# Design Review: A Minibinder Against an OsmC-like Protein

The target is an OsmC-like protein from Actinomycetota.

Target sequence: MEHHMTESAAPTTTAPETGGTGPGHRSVTLTRTSHGEFDVTNARGGTIHIGTGESDDFTPVELLLTAIAGCSAVDVDFITAKRAEPTEFTVVSEGVKTKSAEKGNHMEDLEVTFRVRFPEGPEGDKAREMLPRSIAQSRDRLCTVSRTVQLGTPITMVED

Starting binder sequence: GNFNFDDDDDIFFELIELFFEYEEQGMDEEEIEKALREEAKRLGMSEDIFEEVFEIFKIIRNI

Co-folded model of the target and the binder:
């Protein structure tokens, strides 16, 4: 029987240490299935599909927008749900694909819009009050994806 | 203005800031939990609520 994190020493047999692929490391594997079409697998056995926009599959740019929205949505959901379950929860992530002579193709004007509603009553009022604070905290500290984009983290590409 | 953190929501957001400050200081997860628990108690958060809050911190970090 353990208090969270303050009573280590007993063997653990319960929850995983992380919700992802390990203590800090995250990975996906993308495999080409046909020209311009790919399957992506994560370490837990989940899959998604990527295309070029000619099919219903998501494109890489749409997955970037999805990652931005999803990362912040989880933060907001977990924080505000402590007070009330939402009655509406929609997040729109958008931007403008553009180009410059020096930088090539990139995204500008990235914006994430939260439409979250809560029931009438004291619990819903509290959740509603928490909502803008949770969005700000996600933007400034919690959202790994948006923080990584804003920091401009370098990408190393190598041939194996 | 007011530096009194009697509201559990205010304490929750303060603990989020402290969590990251303690990580920057190099504290491990056990040290952080202990320090946050003491601060939550000092600010007036009940033990039961702290346990729920700390579980949220752990979940968010795994994303």
């Amino acid at each position: 029987m353990e208090h969270h994190m303050t009573e280590s020493a007993a063997p653990t047999t319960t929850a995983p240490e992380t919700g992802g692929t390990g203590p800090g490391h995250r990975s996906v594997t993308l495999t080409r299935t046909s020209h311009g079409e790919f399957d992506v697998t994560n370490a837990r056995g989940g899959t998604i599909h990527i295309g070029t926009g000619e099919s219903d599959d998501f494109t890489p740019v749409e997955l970037l927008l999805t990652a931005i929205a999803g990362c912040s949505a989880v933060d907001v959901d977990f924080i505000t749900a402590k007070r009330a379950e939402p009655t509406e929860f929609t997040v729109v992530s958008e931007g403008v694909k553009t180009k410059s002579a020096e930088k090539g193709n990139h995204m500008e004007d990235l914006e994430v819009t939260f439409r979250v509603r809560f029931p009438e009553g004291p619990e819903g009022d509290k959740a509603r009050e928490m909502l803008p604070r949770s969005i700000a905290q996600s933007r400034d500290r919690l959202c790994t994806v948006s923080r990584t984009v804003q920091l401009g983290t370098p990408i190393t590409m190598v041939e194996d | 203005g007011n530096f009194n953190f009697d509201d559990d929501d205010d304490i929750f957001f303060e603990l989020i800031e402290l969590f990251f400050e303690y990580e920057e200081q190099g504290m491990d997860e056990e040290e952080i939990e202990k320090a946050l628990r003491e601060e939550a108690k000092r600010l007036g958060m009940s033990e039961d609520i702290f346990e729920e809050v700390f579980e949220i911190f752990k979940i968010i970090r795994n994303i």

Both the structures and the effects on binding described here were computed, and none has been tested in the laboratory.

## The binder's C-terminal end and its Phe78 contact

The first round combined two mutations, glutamate 17 to aspartate in helix 1 and isoleucine 63 to lysine in the C-terminal loop. Glu17 had hydrogen-bonded to the target's Gln137 and formed a salt bridge with its Arg141, while Ile63 had rested against the target's Val74. Once the double variant was considered, binding was expected to increase relative to the starting design, and it became the best design so far. Lys63 now lay against Cys71 and Val74, paired with Asp75, and hydrogen-bonded through its side chain to the backbone of Leu142. Asp17 kept only the Gln137 bond, and the whole pose shifted. A positive charge beside Asp75 may explain the gain, though the two mutations were not separated.

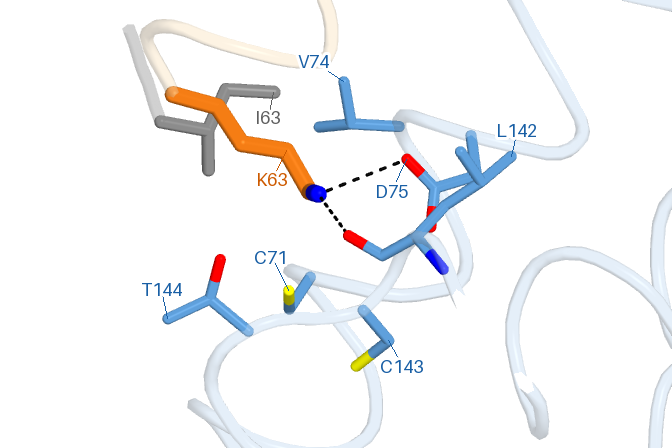
Isoleucine 63 to lysine, with the old side chain in gray, the new one in orange, and target residues including Val74, Asp75 and Leu142 in blue. Dashes in these pictures mark polar contacts in a single prediction; the text goes by what most predictions agree on, which may be fewer bonds.

The second round took glutamate 29 to aspartate in helix 2 and isoleucine 59 to valine in helix 3. Glu29 had no lasting contact with the target; Ile59 sat against the target's Phe78. Judged against the best design so far, the variant's predicted hold on the target was neither firmer nor looser, so the best design was unchanged. Val59 still met Phe78 and Asp29 still touched nothing steadily. Valine, also greasy though smaller, probably served well enough.

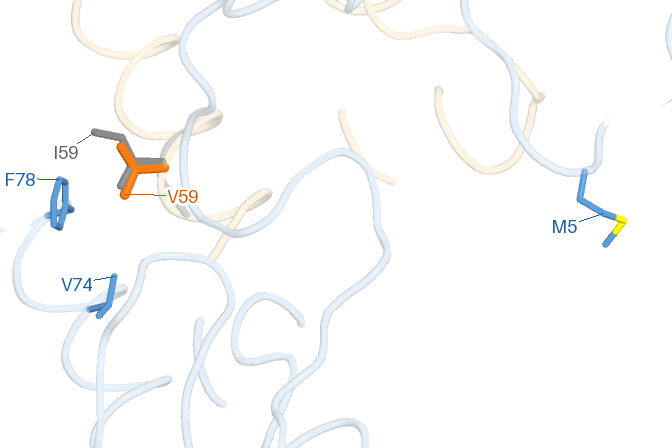
Isoleucine 59 to valine, shown with the target's Met5, Val74 and Phe78.

## The first half of helix 1 and the residues it faces

Round three changed aspartate 8 to phenylalanine and glutamate 21 to aspartate, both in helix 1. Asp8 had made only slight contact with the target's Arg83, and Glu21 had no steady partner. Per the model, the pair probably boosted affinity for the target, and the variant became the best design so far. Phe8 lay across Lys82, Arg83 and Met130, and Asp21 formed a salt bridge with Arg141. Phe13 also gained contact with Ile79, while Ile16 lost Gln137. The added greasy surface and the new charge pair are both plausible causes; nothing here tells them apart.

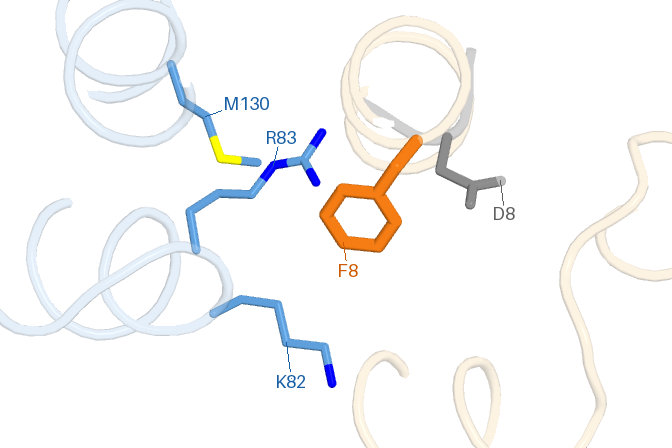
Aspartate 8 to phenylalanine, shown with the target's Lys82, Arg83 and Met130.

In round four, phenylalanine 12 became lysine and aspartate 21 became asparagine. Phe12 had packed against the target's Ile79 and Met130, and Asp21 held the salt bridge with Arg141. For this pair, binding was predicted to worsen greatly, and the best design so far stood. Lys12 kept Met130 and hydrogen-bonded to the backbone of Ile79, but no longer packed on that residue. Asn21 kept only a hydrogen bond to Arg141, and Phe8 lost Lys82 and Arg83. A charged side chain probably suits this greasy spot poorly, although the loss of charge at position 21 may have contributed.

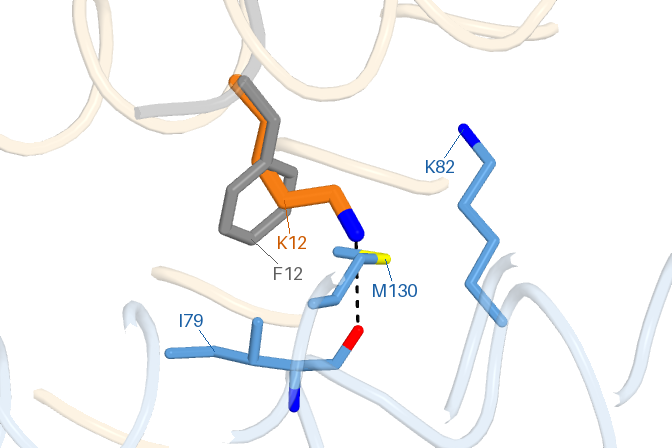
Phenylalanine 12 to lysine, shown with the target's Ile79, Lys82 and Met130.

Round five paired aspartate 9 to asparagine in helix 1 with isoleucine 60 to leucine in helix 3. Asp9 had bridged to the target's Arg83 and touched Met130; Ile60 had packed on Asp75, Ile79 and Leu142. What the two produced, where the target is concerned, was essentially unaltered predicted binding, and the best design was kept. Asn9 hydrogen-bonded to Arg83, Glu129 and the backbone of Lys126, still touching Met130. Leu60 met Val74, Phe78 and Ile79 but left Asp75 and Leu142, and Phe13 lost Gln137. Gains and losses may have cancelled.

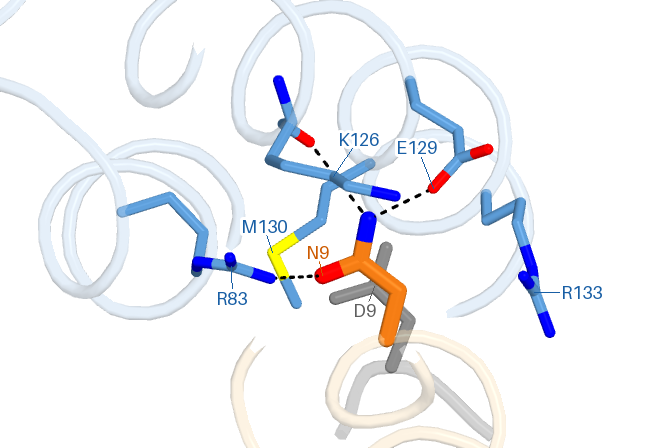
Aspartate 9 to asparagine, shown with the target's Arg83, Lys126, Glu129, Met130 and Arg133.

Round six changed phenylalanine 13 to serine in helix 1 and asparagine 62 to glutamine at the end of helix 3. Phe13 had the broadest contact of any binder residue, covering the target's Ile79, Met130, Arg133, Ser134 and Gln137. Asn62 hydrogen-bonded to Arg26 through its backbone. After these mutations, the binder was predicted to bind far more loosely, and the best design was retained. The model gave no trustworthy placement, so new contacts cannot be read. Serine is small and polar, and probably could not replace the phenylalanine's greasy surface.

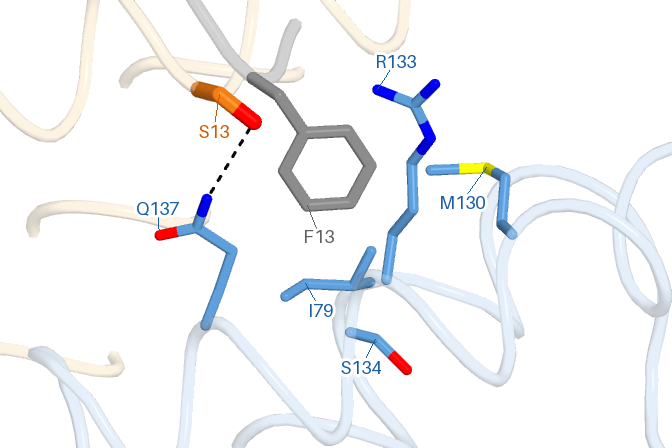
Phenylalanine 13 to serine, shown with the target's Ile79, Met130, Arg133, Ser134 and Gln137.

Round seven returned phenylalanine 8 to aspartate and changed aspartate 17 to tyrosine. Phe8 had covered the target's Lys82, Arg83 and Met130. Asp17 had hydrogen-bonded to Gln137 and held Arg141 through both a salt bridge and a backbone hydrogen bond. With both mutations in place, binding was expected to decrease sharply relative to the best design so far, which remained in use. Asp8 made only slight contact with Arg83. Tyr17 kept its backbone bond to Arg141 and packed on it, but the salt bridge and the Gln137 bond were gone. Losing greasy cover at one position and negative charge at the other could each have hurt.

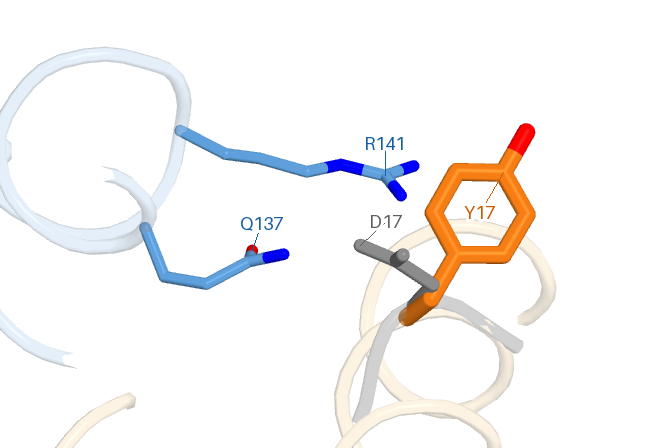
Aspartate 17 to tyrosine, shown with the target's Gln137 and Arg141.

Round eight altered neighbors in helix 1: phenylalanine 12 to alanine and phenylalanine 13 to aspartate. Phe12 packed on the target's Ile79 and Met130, and Phe13 on those two plus Arg133, Ser134 and Gln137. Judged against the best design so far, the variant's hold on the target was predicted to be much looser, and it was set aside. No dependable pose emerged, so no new contacts can be described. Removing two aromatic side chains at once probably stripped away much of the greasy contact.

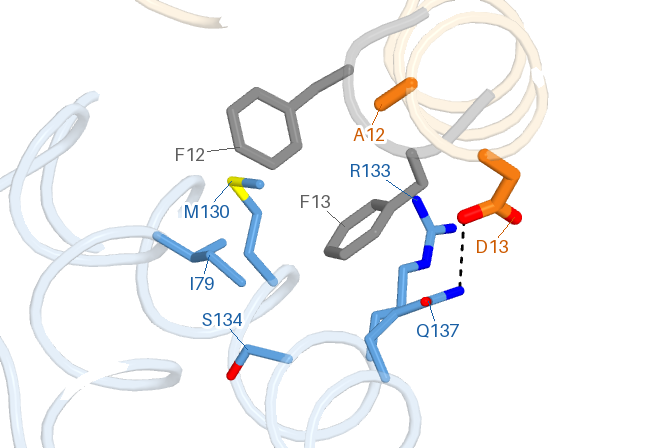
Phenylalanine 12 to alanine and phenylalanine 13 to aspartate, shown with the target's Ile79, Met130, Arg133, Ser134 and Gln137.

Round nine tried phenylalanine 13 to tyrosine alongside asparagine 62 to isoleucine. The old residues had the roles already described: Phe13 spread over five target residues, and Asn62 bonded to Arg26 through its backbone. Per the model, this pair probably lowered affinity for the target by a wide margin, and the best design did not change. Again the placement was too uncertain to show contacts. Tyrosine keeps the ring but adds a polar hydroxyl, which may be unwelcome there; the change at position 62 could also be responsible.

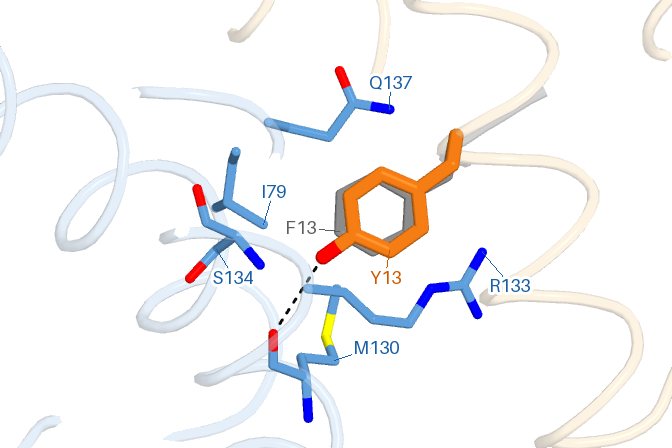
Phenylalanine 13 to tyrosine, shown with the target's Ile79, Met130, Arg133, Ser134 and Gln137.

## Both ends of the interface: helix 1, Arg141 and the C-terminal loop

Round ten combined aspartate 9 to asparagine with phenylalanine 20 to valine, both in helix 1. Asp9 had its salt bridge with the target's Arg83 and its contact with Met130, and Phe20 packed on Arg141 and Leu142. For this combination, predicted binding improved, and it became the best design so far. Asn9 again hydrogen-bonded to Arg83, Glu129 and the backbone of Lys126, while Val20 touched only Arg141. In helix 3, Ile60 gained Phe78 and the Arg61 side chain bonded to the backbone of Leu142. Lys63 exchanged its bond to that backbone for one from its own backbone to Arg26. An uncharged amide near both Arg83 and Glu129 may help, but asparagine 9 had also appeared in a level result, so the credit remains unsettled.

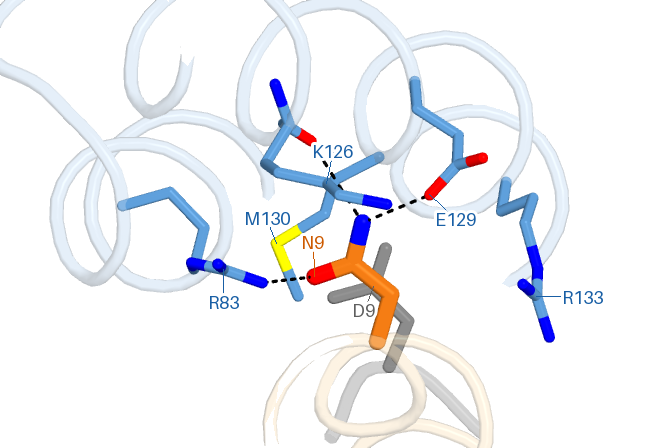
Aspartate 9 to asparagine, shown with the target's Arg83, Lys126, Glu129, Met130 and Arg133.

Round eleven changed glutamate 24 to histidine near the end of helix 1 and lysine 63 to glutamate in the loop. Glu24 had a salt bridge with the target's Arg141; Lys63 paired with Asp75, packed on Cys71 and Val74, and reached Arg26 through its backbone. What these mutations produced was weaker predicted binding, and the best design was kept. His24 had only marginal contact with Arg141. Glu63 kept Cys71 and the backbone bond but lost Val74, and its negative charge sat close to Asp75. That repulsion probably contributed.

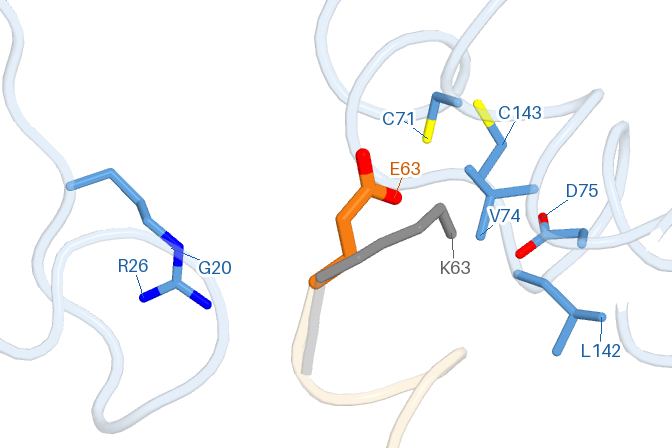
Lysine 63 to glutamate, shown with target residues including Arg26, Cys71, Val74 and Asp75.

Round twelve took isoleucine 59 to valine and asparagine 62 to serine, both in helix 3. Ile59 packed on the target's Phe78. Asn62 packed on Thr21, shared a backbone-to-backbone hydrogen bond with it, and bonded to Arg26 through its backbone. After these mutations, the binder likely bound as before, and the best design stayed in place. Val59 kept Phe78, but Ser62 kept only the Arg26 bond, and Lys63 lost its own bond to Arg26. The contacts do not explain why these losses appeared to cost nothing.

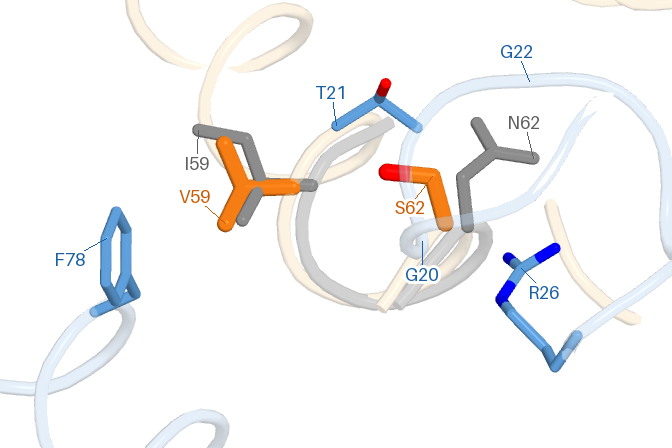
Isoleucine 59 to valine and asparagine 62 to serine, shown with target residues including Thr21, Arg26 and Phe78.

## Helix 3 and the margins of helix 1

Round thirteen joined aspartate 28 to serine, in the loop between helices 1 and 2, with isoleucine 59 to valine. Asp28 had no steady contact with the target, and Ile59 packed on its Phe78. Binding was expected to stay level with the best design so far, which was left as it was. Ser28 still touched nothing steadily and Val59 still met Phe78, in keeping with the level result.

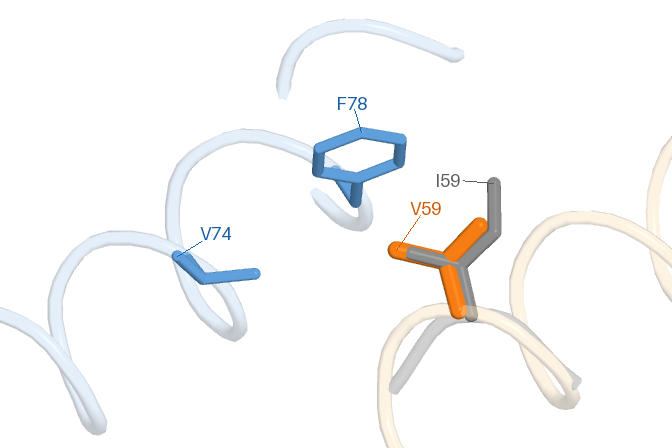
Isoleucine 59 to valine, shown with the target's Val74 and Phe78.

Round fourteen changed aspartate 6 to asparagine and glutamate 24 to methionine, at opposite ends of helix 1. Asp6 had slight contact with the target's Lys126, and Glu24 its salt bridge with Arg141. Judged against the best design so far, the variant's predicted hold was neither firmer nor looser, and nothing was carried forward. Asn6 had no steady contact and Met24 only grazed Arg141. Asp17 and Asp21 also pair with Arg141, which may have softened the loss.

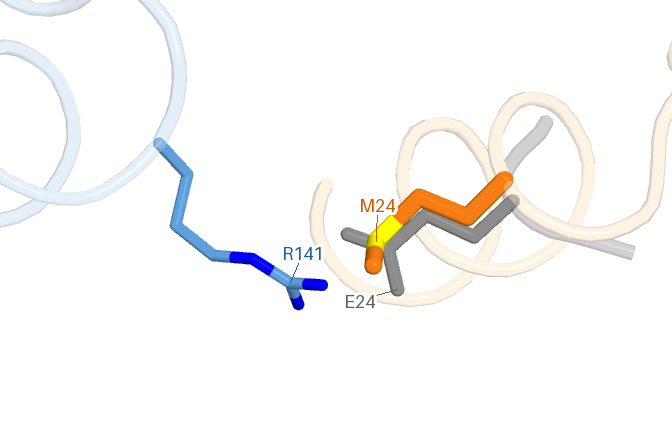
Glutamate 24 to methionine, shown with the target's Arg141.

Round fifteen put glutamine in place of aspartate 6 and leucine in place of isoleucine 56 in helix 3. Asp6 had its slight Lys126 contact, and Ile56 packed on the target's Phe78 and Lys82. Per the model, the pair probably lowered affinity for the target, and the best design was retained. Gln6 had no steady contact, Leu56 kept Phe78 but not Lys82, Asp7 came near the like-charged Glu129, and Lys63 lost its bond to Arg26. The reduced packing at position 56 may be part of the cause.

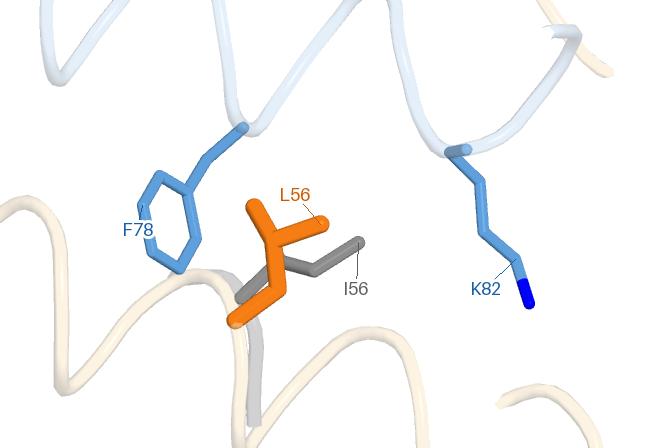
Isoleucine 56 to leucine, shown with the target's Phe78 and Lys82.

Round sixteen changed isoleucine 60 to proline and asparagine 62 to glycine, both in helix 3. Ile60 had packed on the target's Asp75, Phe78, Ile79 and Leu142, and Asn62 had its contacts with Thr21 and Arg26. For this pair, binding was predicted to worsen greatly, and the best design stood. No reliable pose was available to show new contacts. Proline tends to disrupt helices, so helix 3 may have lost its shape.

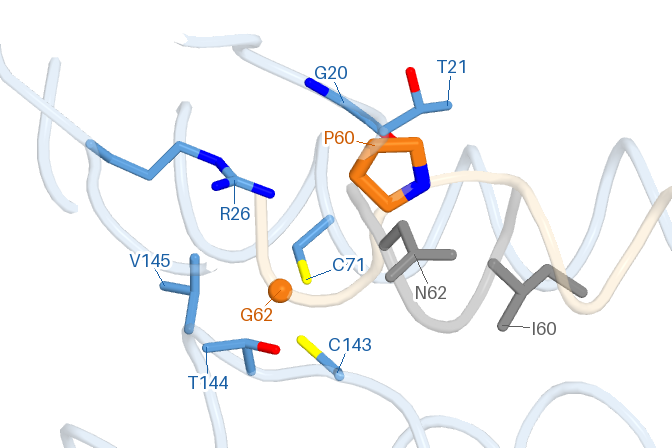
Isoleucine 60 to proline and asparagine 62 to glycine, laid onto the earlier design's pose, with target residues including Thr21, Arg26 and Cys71.

Round seventeen changed phenylalanine 12 to tryptophan in helix 1 and glutamate 52 to lysine in helix 3. Phe12 packed on the target's Ile79 and Met130, and Glu52 formed a salt bridge with Lys82. What the two produced was much weaker predicted binding, and the best design was not replaced. Trp12 still met Ile79 and Met130, but Lys52 barely reached Lys82, and Asn9 lost its bond to Glu129. Two positive charges facing each other at position 52 probably hurt; the contacts show no clear fault in the tryptophan.

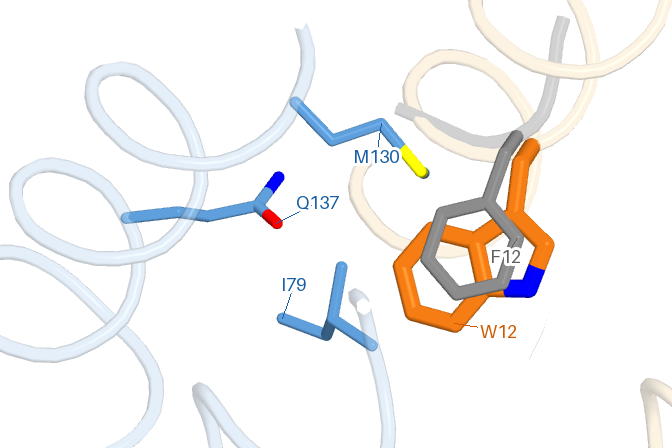
Phenylalanine 12 to tryptophan, shown with the target's Ile79, Met130 and Gln137.

## The best design overall

The best design overall was the one from round ten, predicted to bind far better than the starting design. It carries six changes: phenylalanine 8, asparagine 9, aspartate 17, valine 20, aspartate 21 and lysine 63.

Best binder sequence: GNFNFDDFNDIFFELIDLFVDYEEQGMDEEEIEKALREEAKRLGMSEDIFEEVFEIFKIIRNK

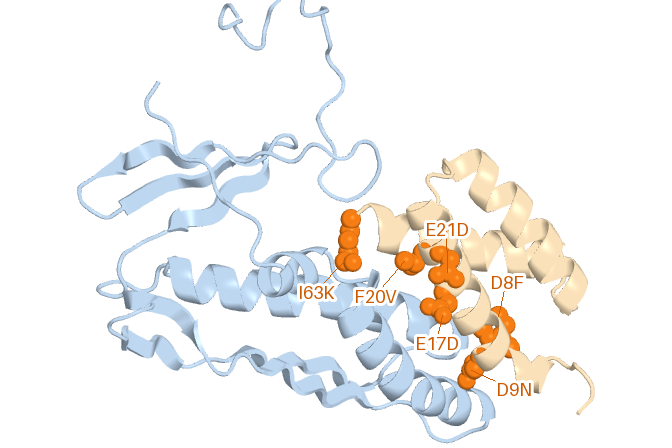
The whole complex, with the target in pale blue, the binder in pale orange, and side chains that differ from the start as orange spheres.

## What this target wants from a binder

The predictions favor a helix with a greasy, aromatic face against the target's Ile79 and Met130. Phenylalanine at binder positions 12 and 13 is the safest choice: every replacement tried at either position came with a large predicted loss, though always alongside another mutation. Phenylalanine at position 8 extends this face over Lys82 and Arg83, and asparagine at position 9 suits the mixed charges of Arg83 and Glu129. Support for both comes from paired changes.

Along the same helix, the target's Arg141 favors negative side chains. Aspartates at positions 17 and 21 belong to the best design, while position 24 seems more forgiving, since methionine there was level in its pair. Valine at position 20 is compatible with the best design, but its own effect is unknown.

On helix 3, greasy side chains at positions 56, 59 and 60 meet Phe78 and its surroundings. Valine at position 59 was level in all three pairings, and leucine at position 60 was level in its one trial. Position 56 may prefer isoleucine to leucine. Glutamate at position 52 suits Lys82, and lysine at position 63 suits Asp75. Position 62 tolerated serine; its other replacements appeared only in pairs that failed badly, so their own effect is unclear.

The predictions advise against polar or charged replacements in the aromatic face, positive charge facing Lys82, negative charge facing Asp75, and proline within helix 3. Binder positions 28 and 29, which have no steady contact with the target, offer little to gain from the conservative changes tried.